# A nanobody against a PadR family regulator

The target is a PadR family transcriptional regulator from Flavobacteriaceae.

Target sequence: MQTKKEFLSGTLTTIILSLLKEQGKMYGYEICQLTKKRTNNEIVLTMGAIYPALHKLEKKGYICSSKAEFNGRMRKYYSLNPESSPEIKDQIESLLHFSNHLISILQPAINPNK

Starting nanobody, numbered sequentially along its chain: QVQLVESGGRLVQTGGSLRLSCAASGDTFSIFATGWFRQAPGKEREFVAAITVIGGSTYYADSVAGRFTISRDNAKNTVALQMNSLKPEDTAIYYCAAYARRSYFDYIRYWGQGTQVTVSS

Folding the sequences together gives this model.
């Protein structure tokens, strides 16, 4: 049985989309920091992991980027592309549904005969 | 595998109203939303509105918010765009679009042939 790298990659893009939907716009480092905060430091994403995912999402048209001055430097921030709102919602909801299915499979293994 | 057929485009006067309709047929079980885009001559196609199949959530471009209303008739598998307070800048070919899922994290859009809307001064 092999671990699916595709699942982890799709999870990262969906995390990014979900945080952007909640926050409106974010710089890349803020995505890393909020993910770490929300998971009690158990999921720590690097900029090296985040930037390829951001590039993929931008190429697909799911997010837009712009530059703005932040602390005296020009930084790239990201926001959702409104025309992709249906796909973004569906992707977030699909991962939620999939996660609930995983829970349904895994929980009986801990408590198999009730 | 999805066929979309638009109807209802015509010439109307500024301030007028028009209702567009889009019927979907074929392999429609993968469609989770339907919407409208428009393309004016010499411009890129732009988003107008969309509605989800489940839950009926609606999305509108800022340029049409409050003037256009998207709705779905699930029994007939049709989506309508009610356009009120029309302006000359609403002149465009209006395309129905179906938002479909191929697999996890993999989406495609299907497009209709378009229907012309012309708003005269």
């Amino acid at each position: 049985m092999q671990t699916k790298k595709e699942f982890l990659s799709g999870t990262l893009t969906t995390i990014i989309l979900s945080l952007l939907k909640e926050q409106g716009k974010m710089y890349g480092y803020e995505i890393c920091q909020l993910t770490k905060k929300r998971t009690n430091n158990e999921i720590v994403l690097t900029m090296g992991a985040i930037y390829p995912a951001l590039h993929k999402l931008e190429k697909k048209g799911y997010i837009c980027s712009s530059k703005a001055e932040f602390n005296g430097r020009m930084r790239k921030y990201y926001s959702l592309n409104p025309e992709s709102s249906p796909e973004i919602k569906d992707q977030i909801e699909s991962l939620l549904h999939f996660s609930n299915h995983l829970i349904s499979i895994l929980q009986p293994a801990i408590n198999p005969n009730k | 595998q999805v066929q979309l057929v638009e109807s209802g485009g015509r010439l109307v006067q500024t301030g007028g109203s028009l209702r567009l309709s889009c019927a979907a047929s074929g392999d429609t079980f993968s469609i989770f939303a339907t919407g409208w885009f428009r393309q004016a001559p010499g411009k890129e196609r732009e988003f107008v509105a969309a509605i989800t199949v489940i839950g009926g959530s609606t999305y509108y471009a800022d340029s049409v918010a409050g003037r256009f209303t998207i709705s779905r008739d699930n029994a007939k598998n049709t989506v309508a765009l009610q356009m009120n307070s029309l302006k000359p800048e609403d002149t465009a070919i209006y395309y129905c679009a179906a938002y479909a899922r191929r697999s996890y994290f993999d989406y495609i859009r299907y497009w209709g042939q378009g229907t012309q809307v012309t708003v005269s001064s």

All structures and outcomes here were predicted rather than measured, and real binding may differ.

## CDR3, CDR1 and the acidic patch

The first candidate carried R109P in CDR3. The nanobody's R109 formed salt bridges with target E83 and E87, and hydrogen bonds to S84 and the E83 backbone. The mutant was predicted to bind far worse than the starting design, which remained the running best. It could not be placed reliably on the target, probably because proline offers neither a positive charge nor a hydrogen bond donor.

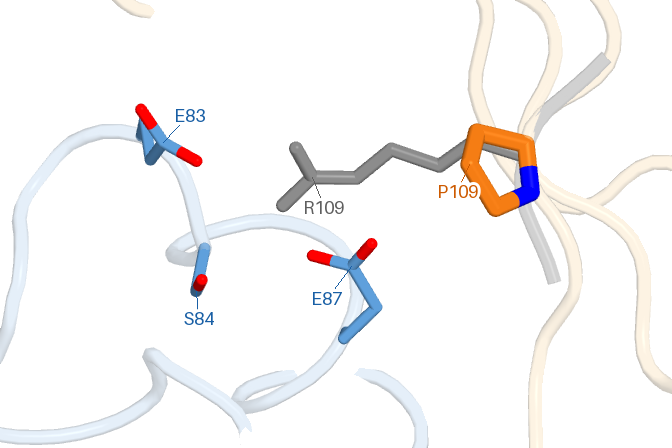
R109P overlaid on the earlier pose near target E83, S84 and E87, with the old side chain gray, the new one orange and target residues blue. The close-ups each come from a single predicted structure, whose polar contacts are dashed; the text follows the consensus of the predictions, so the two can differ.

The next candidate paired F32L in CDR1 with Y99R in CDR3. Both original rings rested against target P86 and E87, while F32 also touched D90 and Y99 hydrogen-bonded to the E83 backbone. The pair scored far below the running best and left the binding mode uncertain. Lost aromatic packing was a plausible cause, though neither mutation could be blamed individually.

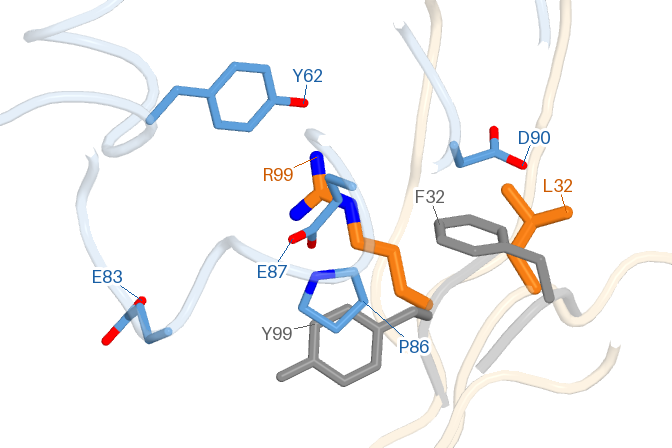
Y99R and F32L overlaid on the earlier pose near target E83, P86, E87 and D90.

Y99D changed only the tyrosine that contacted target E83, P86 and E87. It was predicted to diminish binding greatly, and no dependable complex emerged. Aspartate would bring negative charge to an acidic patch, but the arginine-bearing candidate had also fared badly, suggesting a need for tyrosine's ring and hydroxyl.

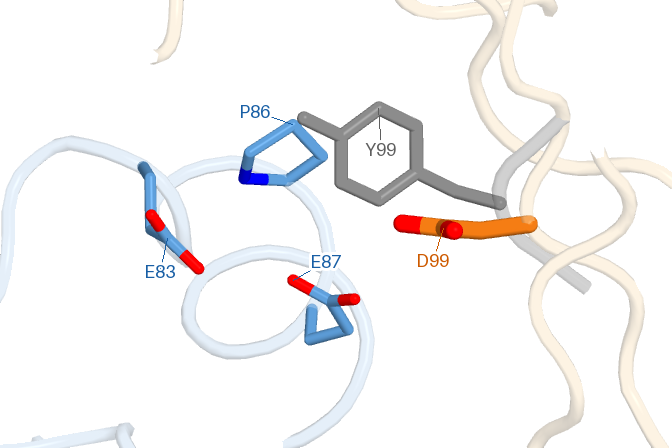
Y99D overlaid on the earlier pose near target E83, P86 and E87.

## CDR3 along the target helices and adjoining loop

F32W enlarged the ring beside target P86, E87 and D90. It came with F105E, at a residue that lay against target G10 and Q91 and hydrogen-bonded to K60 through its backbone. This candidate scored far below the running best, with no convincing placement. Crowding by tryptophan or a charge replacing nonpolar packing could have been responsible.

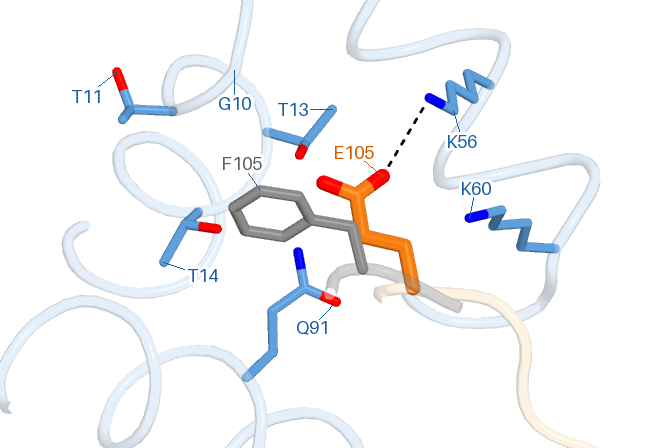
F105E with nearby target residues, including G10, K60 and Q91.

Y104F removed the hydroxyl from a CDR3 tyrosine that had no consistent target contact. The candidate was predicted to bind better and became the running best. F104 now nestled against target S94, L95 and F98. This largely hydrophobic patch probably suited a ring with no polar group to strip of water.

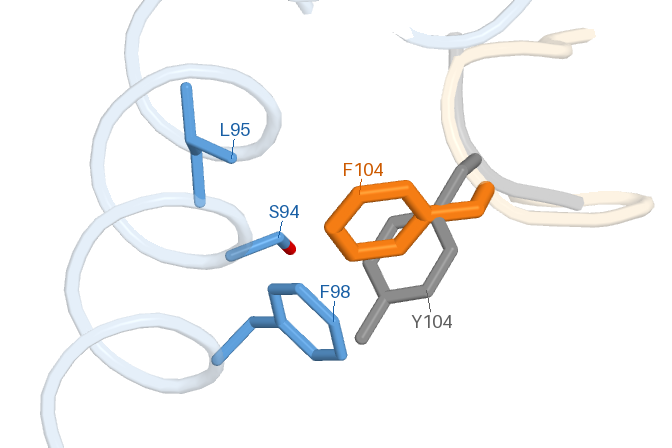
Y104F beside target S94, L95 and F98.

With F104 carried forward, F105G removed the neighboring ring, which now touched target F7, G10 and Q91. The mutation was predicted to diminish binding and was dropped. G105 made a backbone hydrogen bond to target K60, Y107 gained one to the E87 backbone, and F104 exchanged target F98 for Q91. In this background, those gains apparently did not repay the lost packing.

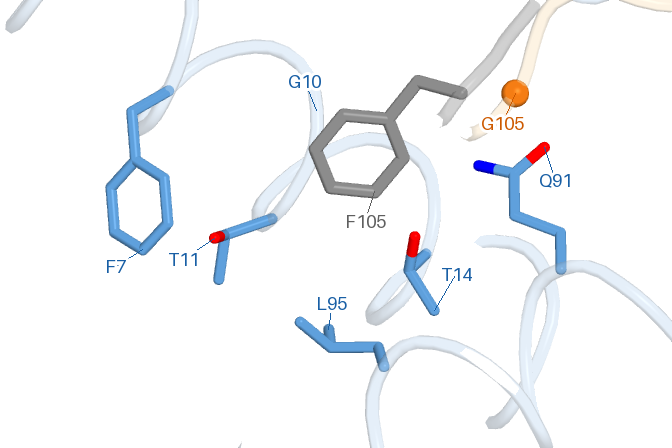
F105G with nearby target residues, including F7, G10 and Q91.

R109Y put an aromatic ring in place of the arginine that engaged target E83, S84 and E87. It scored far below the running best, and the nanobody's position became uncertain. Bulk and a hydroxyl seemed to be no substitute for a positive charge near the glutamates.

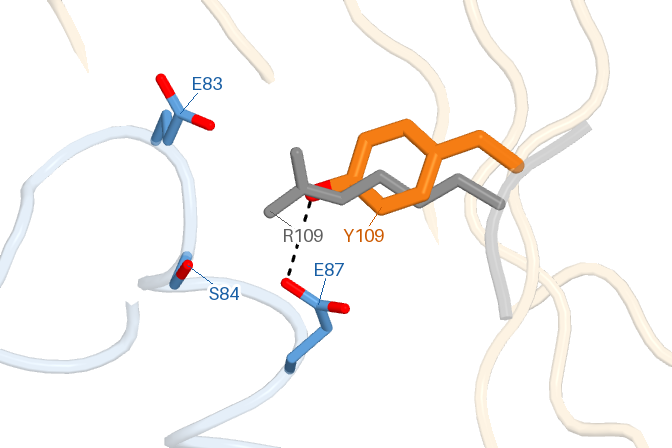
R109Y beside target E83, S84 and E87.

## The CDRs around target E83 to E93

One candidate combined F32I, at the ring covering target P86, E87 and D90, with S57D, at a CDR2 serine that only grazed target K89. It scored above the running best and replaced it, so both mutations joined F104. Of the ring's partners, I32 kept only D90, while D57 formed a salt bridge with K89. The charge pair was a tempting explanation, but neither mutation was tested alone.

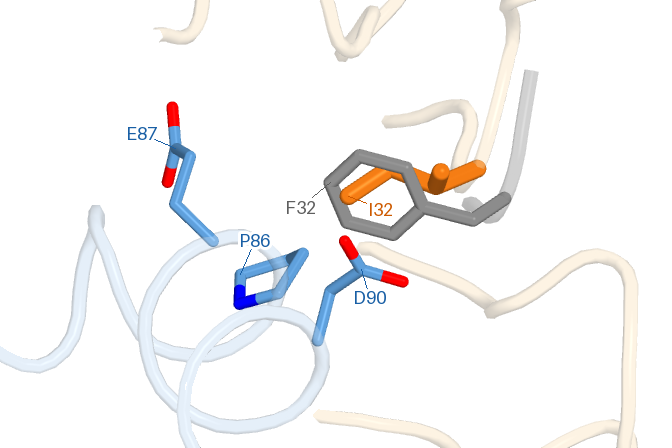
F32I beside target P86, E87 and D90.

I54R in CDR2 came with D106N in CDR3. I54 had brushed target K89, and D106 had no regular partner. Predicted binding was essentially unchanged, and neither mutation was kept. R54 stayed at the fringe of K89 and N106 found no lasting contact, suggesting that both positions were peripheral.

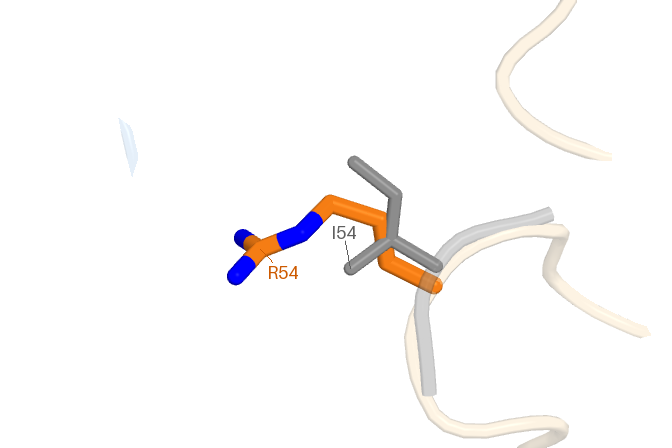
I54R, with no target residue close enough to be drawn.

R109G removed the side chain that bridged target E83 and E87 and hydrogen-bonded to S84. The candidate was predicted to bind far worse than the running best and had no well-defined docking. Rigid, aromatic and flexible replacements had now fared alike, pointing to the loss of arginine's interactions as the common cause.

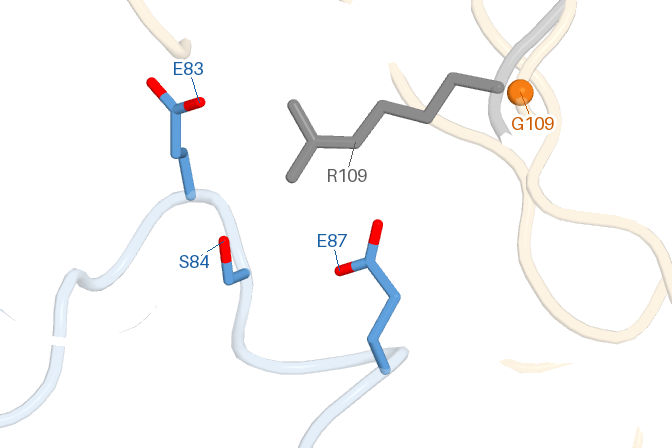
R109G overlaid on the earlier pose near target E83, S84 and E87.

G55D added a carboxylate at a CDR2 position without a stable target contact. It scored about level with the running best and was not retained. D55 formed a salt bridge with target K89, against which the nanobody's T52 also settled. However, D55 lay close to target E93, so repulsion may have offset the attraction.

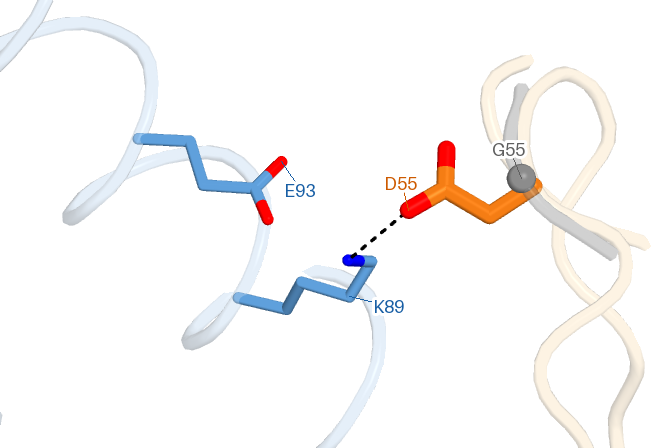
G55D beside target K89 and E93.

I54R was then combined with F105G, altering a marginal contact with target K89 and the ring against target F7, G10 and Q91. This candidate was predicted to bind about as well as the running best, which stayed in place. The backbones of R54 and G105 hydrogen-bonded to target K89 and K60, respectively. F104 gained target G10 and Q91 but lost F98, and the nanobody's R101 traded a hydrogen bond to S94 for packing against D90. These shifts may have compensated for the missing ring. I54R could not be credited, because I32 and D57 had also arrived since F105G was tried alone.

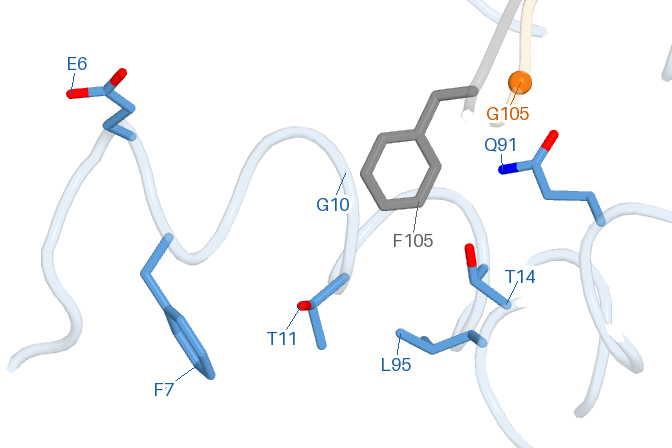
F105G with surrounding target residues, including F7, G10, Q91 and L95.

T52V and Y107F each removed a hydroxyl. T52 in CDR2 scarcely reached target K89, whereas Y107 in CDR3 lay across target E87, D90 and Q91, hydrogen-bonding to D90 and the Q91 backbone. Together they were predicted to diminish binding sharply, and no reliable arrangement was found. Loss of the tyrosine's hydrogen bonds was the likelier cause, although it was not isolated.

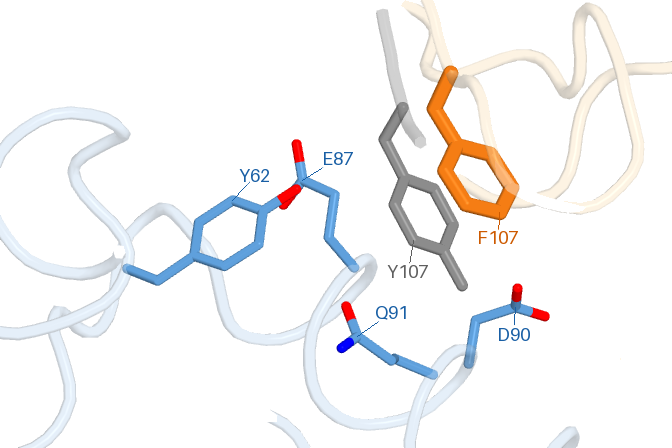
Y107F overlaid on the earlier pose near target Y62, E87, D90 and Q91.

I54R alone replaced the isoleucine at the edge of target K89. It scored on a par with the running best and was set aside. The arginine made only the same glancing contact, so its charge apparently found no useful partner.

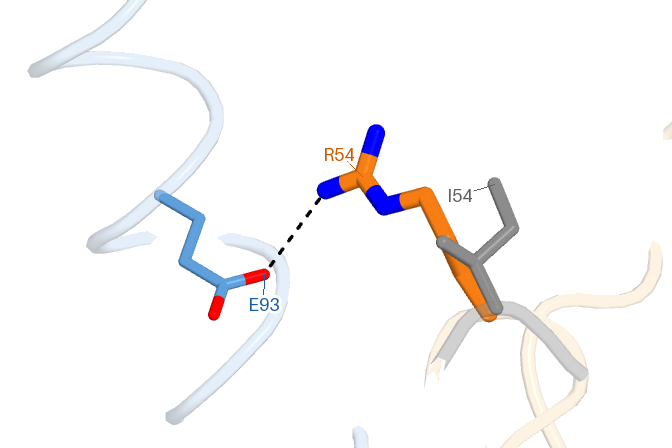
I54R shown with target E93.

Y59P and F104P replaced a CDR2 ring resting on target S85 and P86 and the CDR3 ring against target S94, L95 and F98. The candidate scored below the running best. P59 kept only S85, P104 had no persistent contact, and R101 lost its hydrogen bond to target S94. New hydrogen bonds from T52 and the I54 backbone to target K89 apparently could not make up for the lost packing, and either proline may also have distorted its loop.

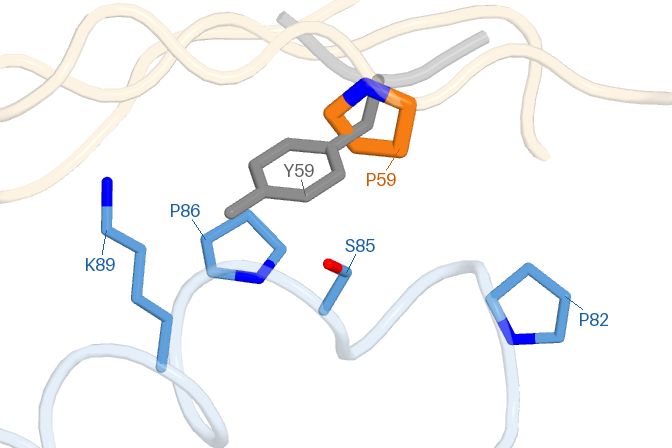
Y59P beside target P82, S85, P86 and K89.

I54D with D57S moved a negative charge within CDR2, where I54 had skimmed target K89 and D57 had formed a salt bridge with it. Predicted binding hardly changed, and the running best stood. D54 made no steady contact, while S57 leaned against K89. The salt bridge therefore seemed dispensable here, which weakened it as an explanation for the earlier gain.

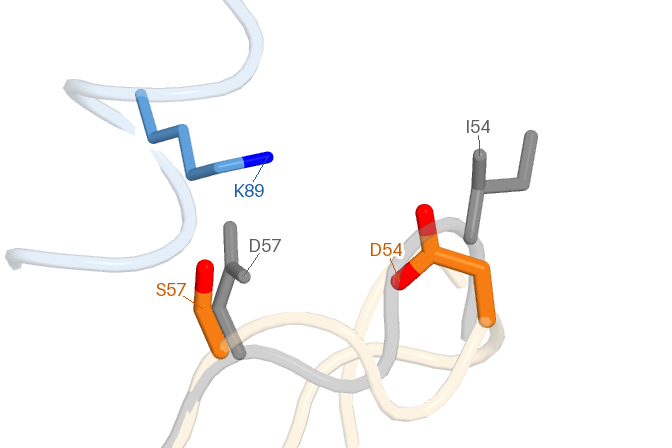
D57S and I54D shown with target K89.

G55D, at the glycine without a regular partner, was next paired with F105P, at the ring touching target F7, G10 and Q91. The pair scored about the same as the running best and was not kept. P105 retained Q91, and D55 again bridged to target K89 near E93, with T52 against K89. The nanobody's D106 gained a salt bridge with target K60, F104 swapped target F98 for Q91, and R101 lost its bond to S94. Gains and losses plausibly balanced.

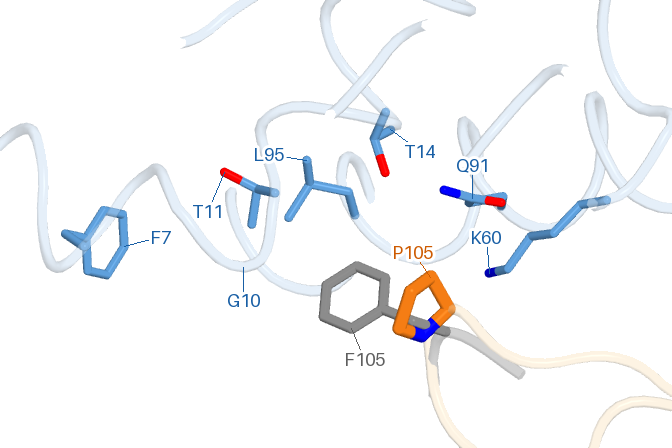
F105P with nearby target residues, including F7, G10, K60 and Q91.

## The rim of the interface

S30N changed a CDR1 serine with no sustained target contact. It was predicted to leave binding much as it was, and was not adopted. Asparagine likewise found no partner, probably because the position lay too far from the target.

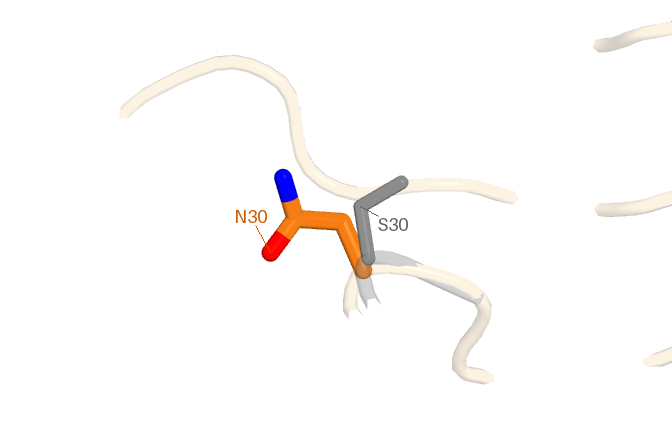
S30N, with no target residue close enough to be drawn.

T28I in CDR1 and A100V in CDR3 added nonpolar bulk where neither original residue consistently met the target. The candidate scored level with the running best and did not replace it. Neither new side chain engaged the target, and a new hydrogen bond from the F104 backbone to target Q2 brought no evident benefit.

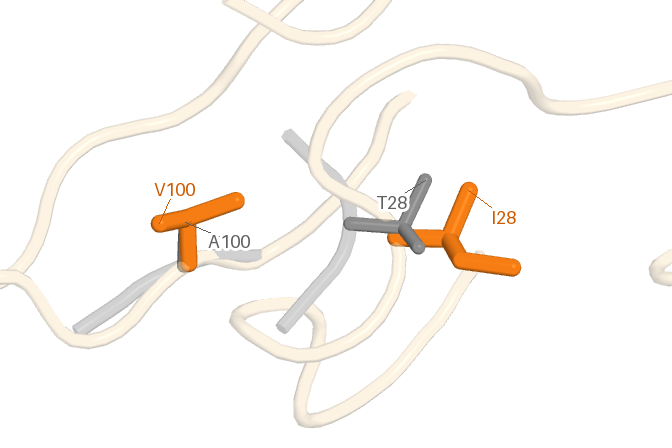
T28I and A100V, with no target residue close enough to be drawn.

## The whole interface

The best design overall carried F32I, S57D and Y104F, and was predicted to bind far better than the start, with a confidently modelled interface.

Final sequence: QVQLVESGGRLVQTGGSLRLSCAASGDTFSIIATGWFRQAPGKEREFVAAITVIGGDTYYADSVAGRFTISRDNAKNTVALQMNSLKPEDTAIYYCAAYARRSFFDYIRYWGQGTQVTVSS

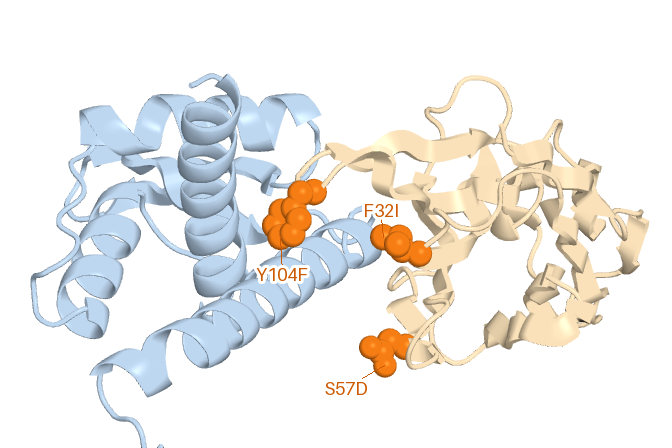
The final complex, with the target pale blue, the nanobody pale orange and the side chains changed from the start as orange spheres.

The predictions favored a binder that met the target's acidic E83, E87 and D90 with positive charges and hydrogen-bonding rings. The evidence was strongest for arginine at 109 and tyrosine at 99, while support for tyrosine at 107 came from a paired mutation. The nanobody's R101 bridged to D90, and its framework F37 and F47 lay against E83, but these were never varied.

Nonpolar packing completed the preferred interface: phenylalanine at 104 against target L95 and F98, and probably tyrosine at 59 over target P86. Phenylalanine was the safest choice at 105, though some combinations tolerated its loss. Isoleucine at 32 and aspartate at 57 were favored as a pair, whereas the mutations at 28, 30, 54, 55, 100 and 106 offered no evident gain. The predictions argued against replacing R109 or Y99, removing the hydroxyls at 52 and 107 together, or putting prolines at both 59 and 104.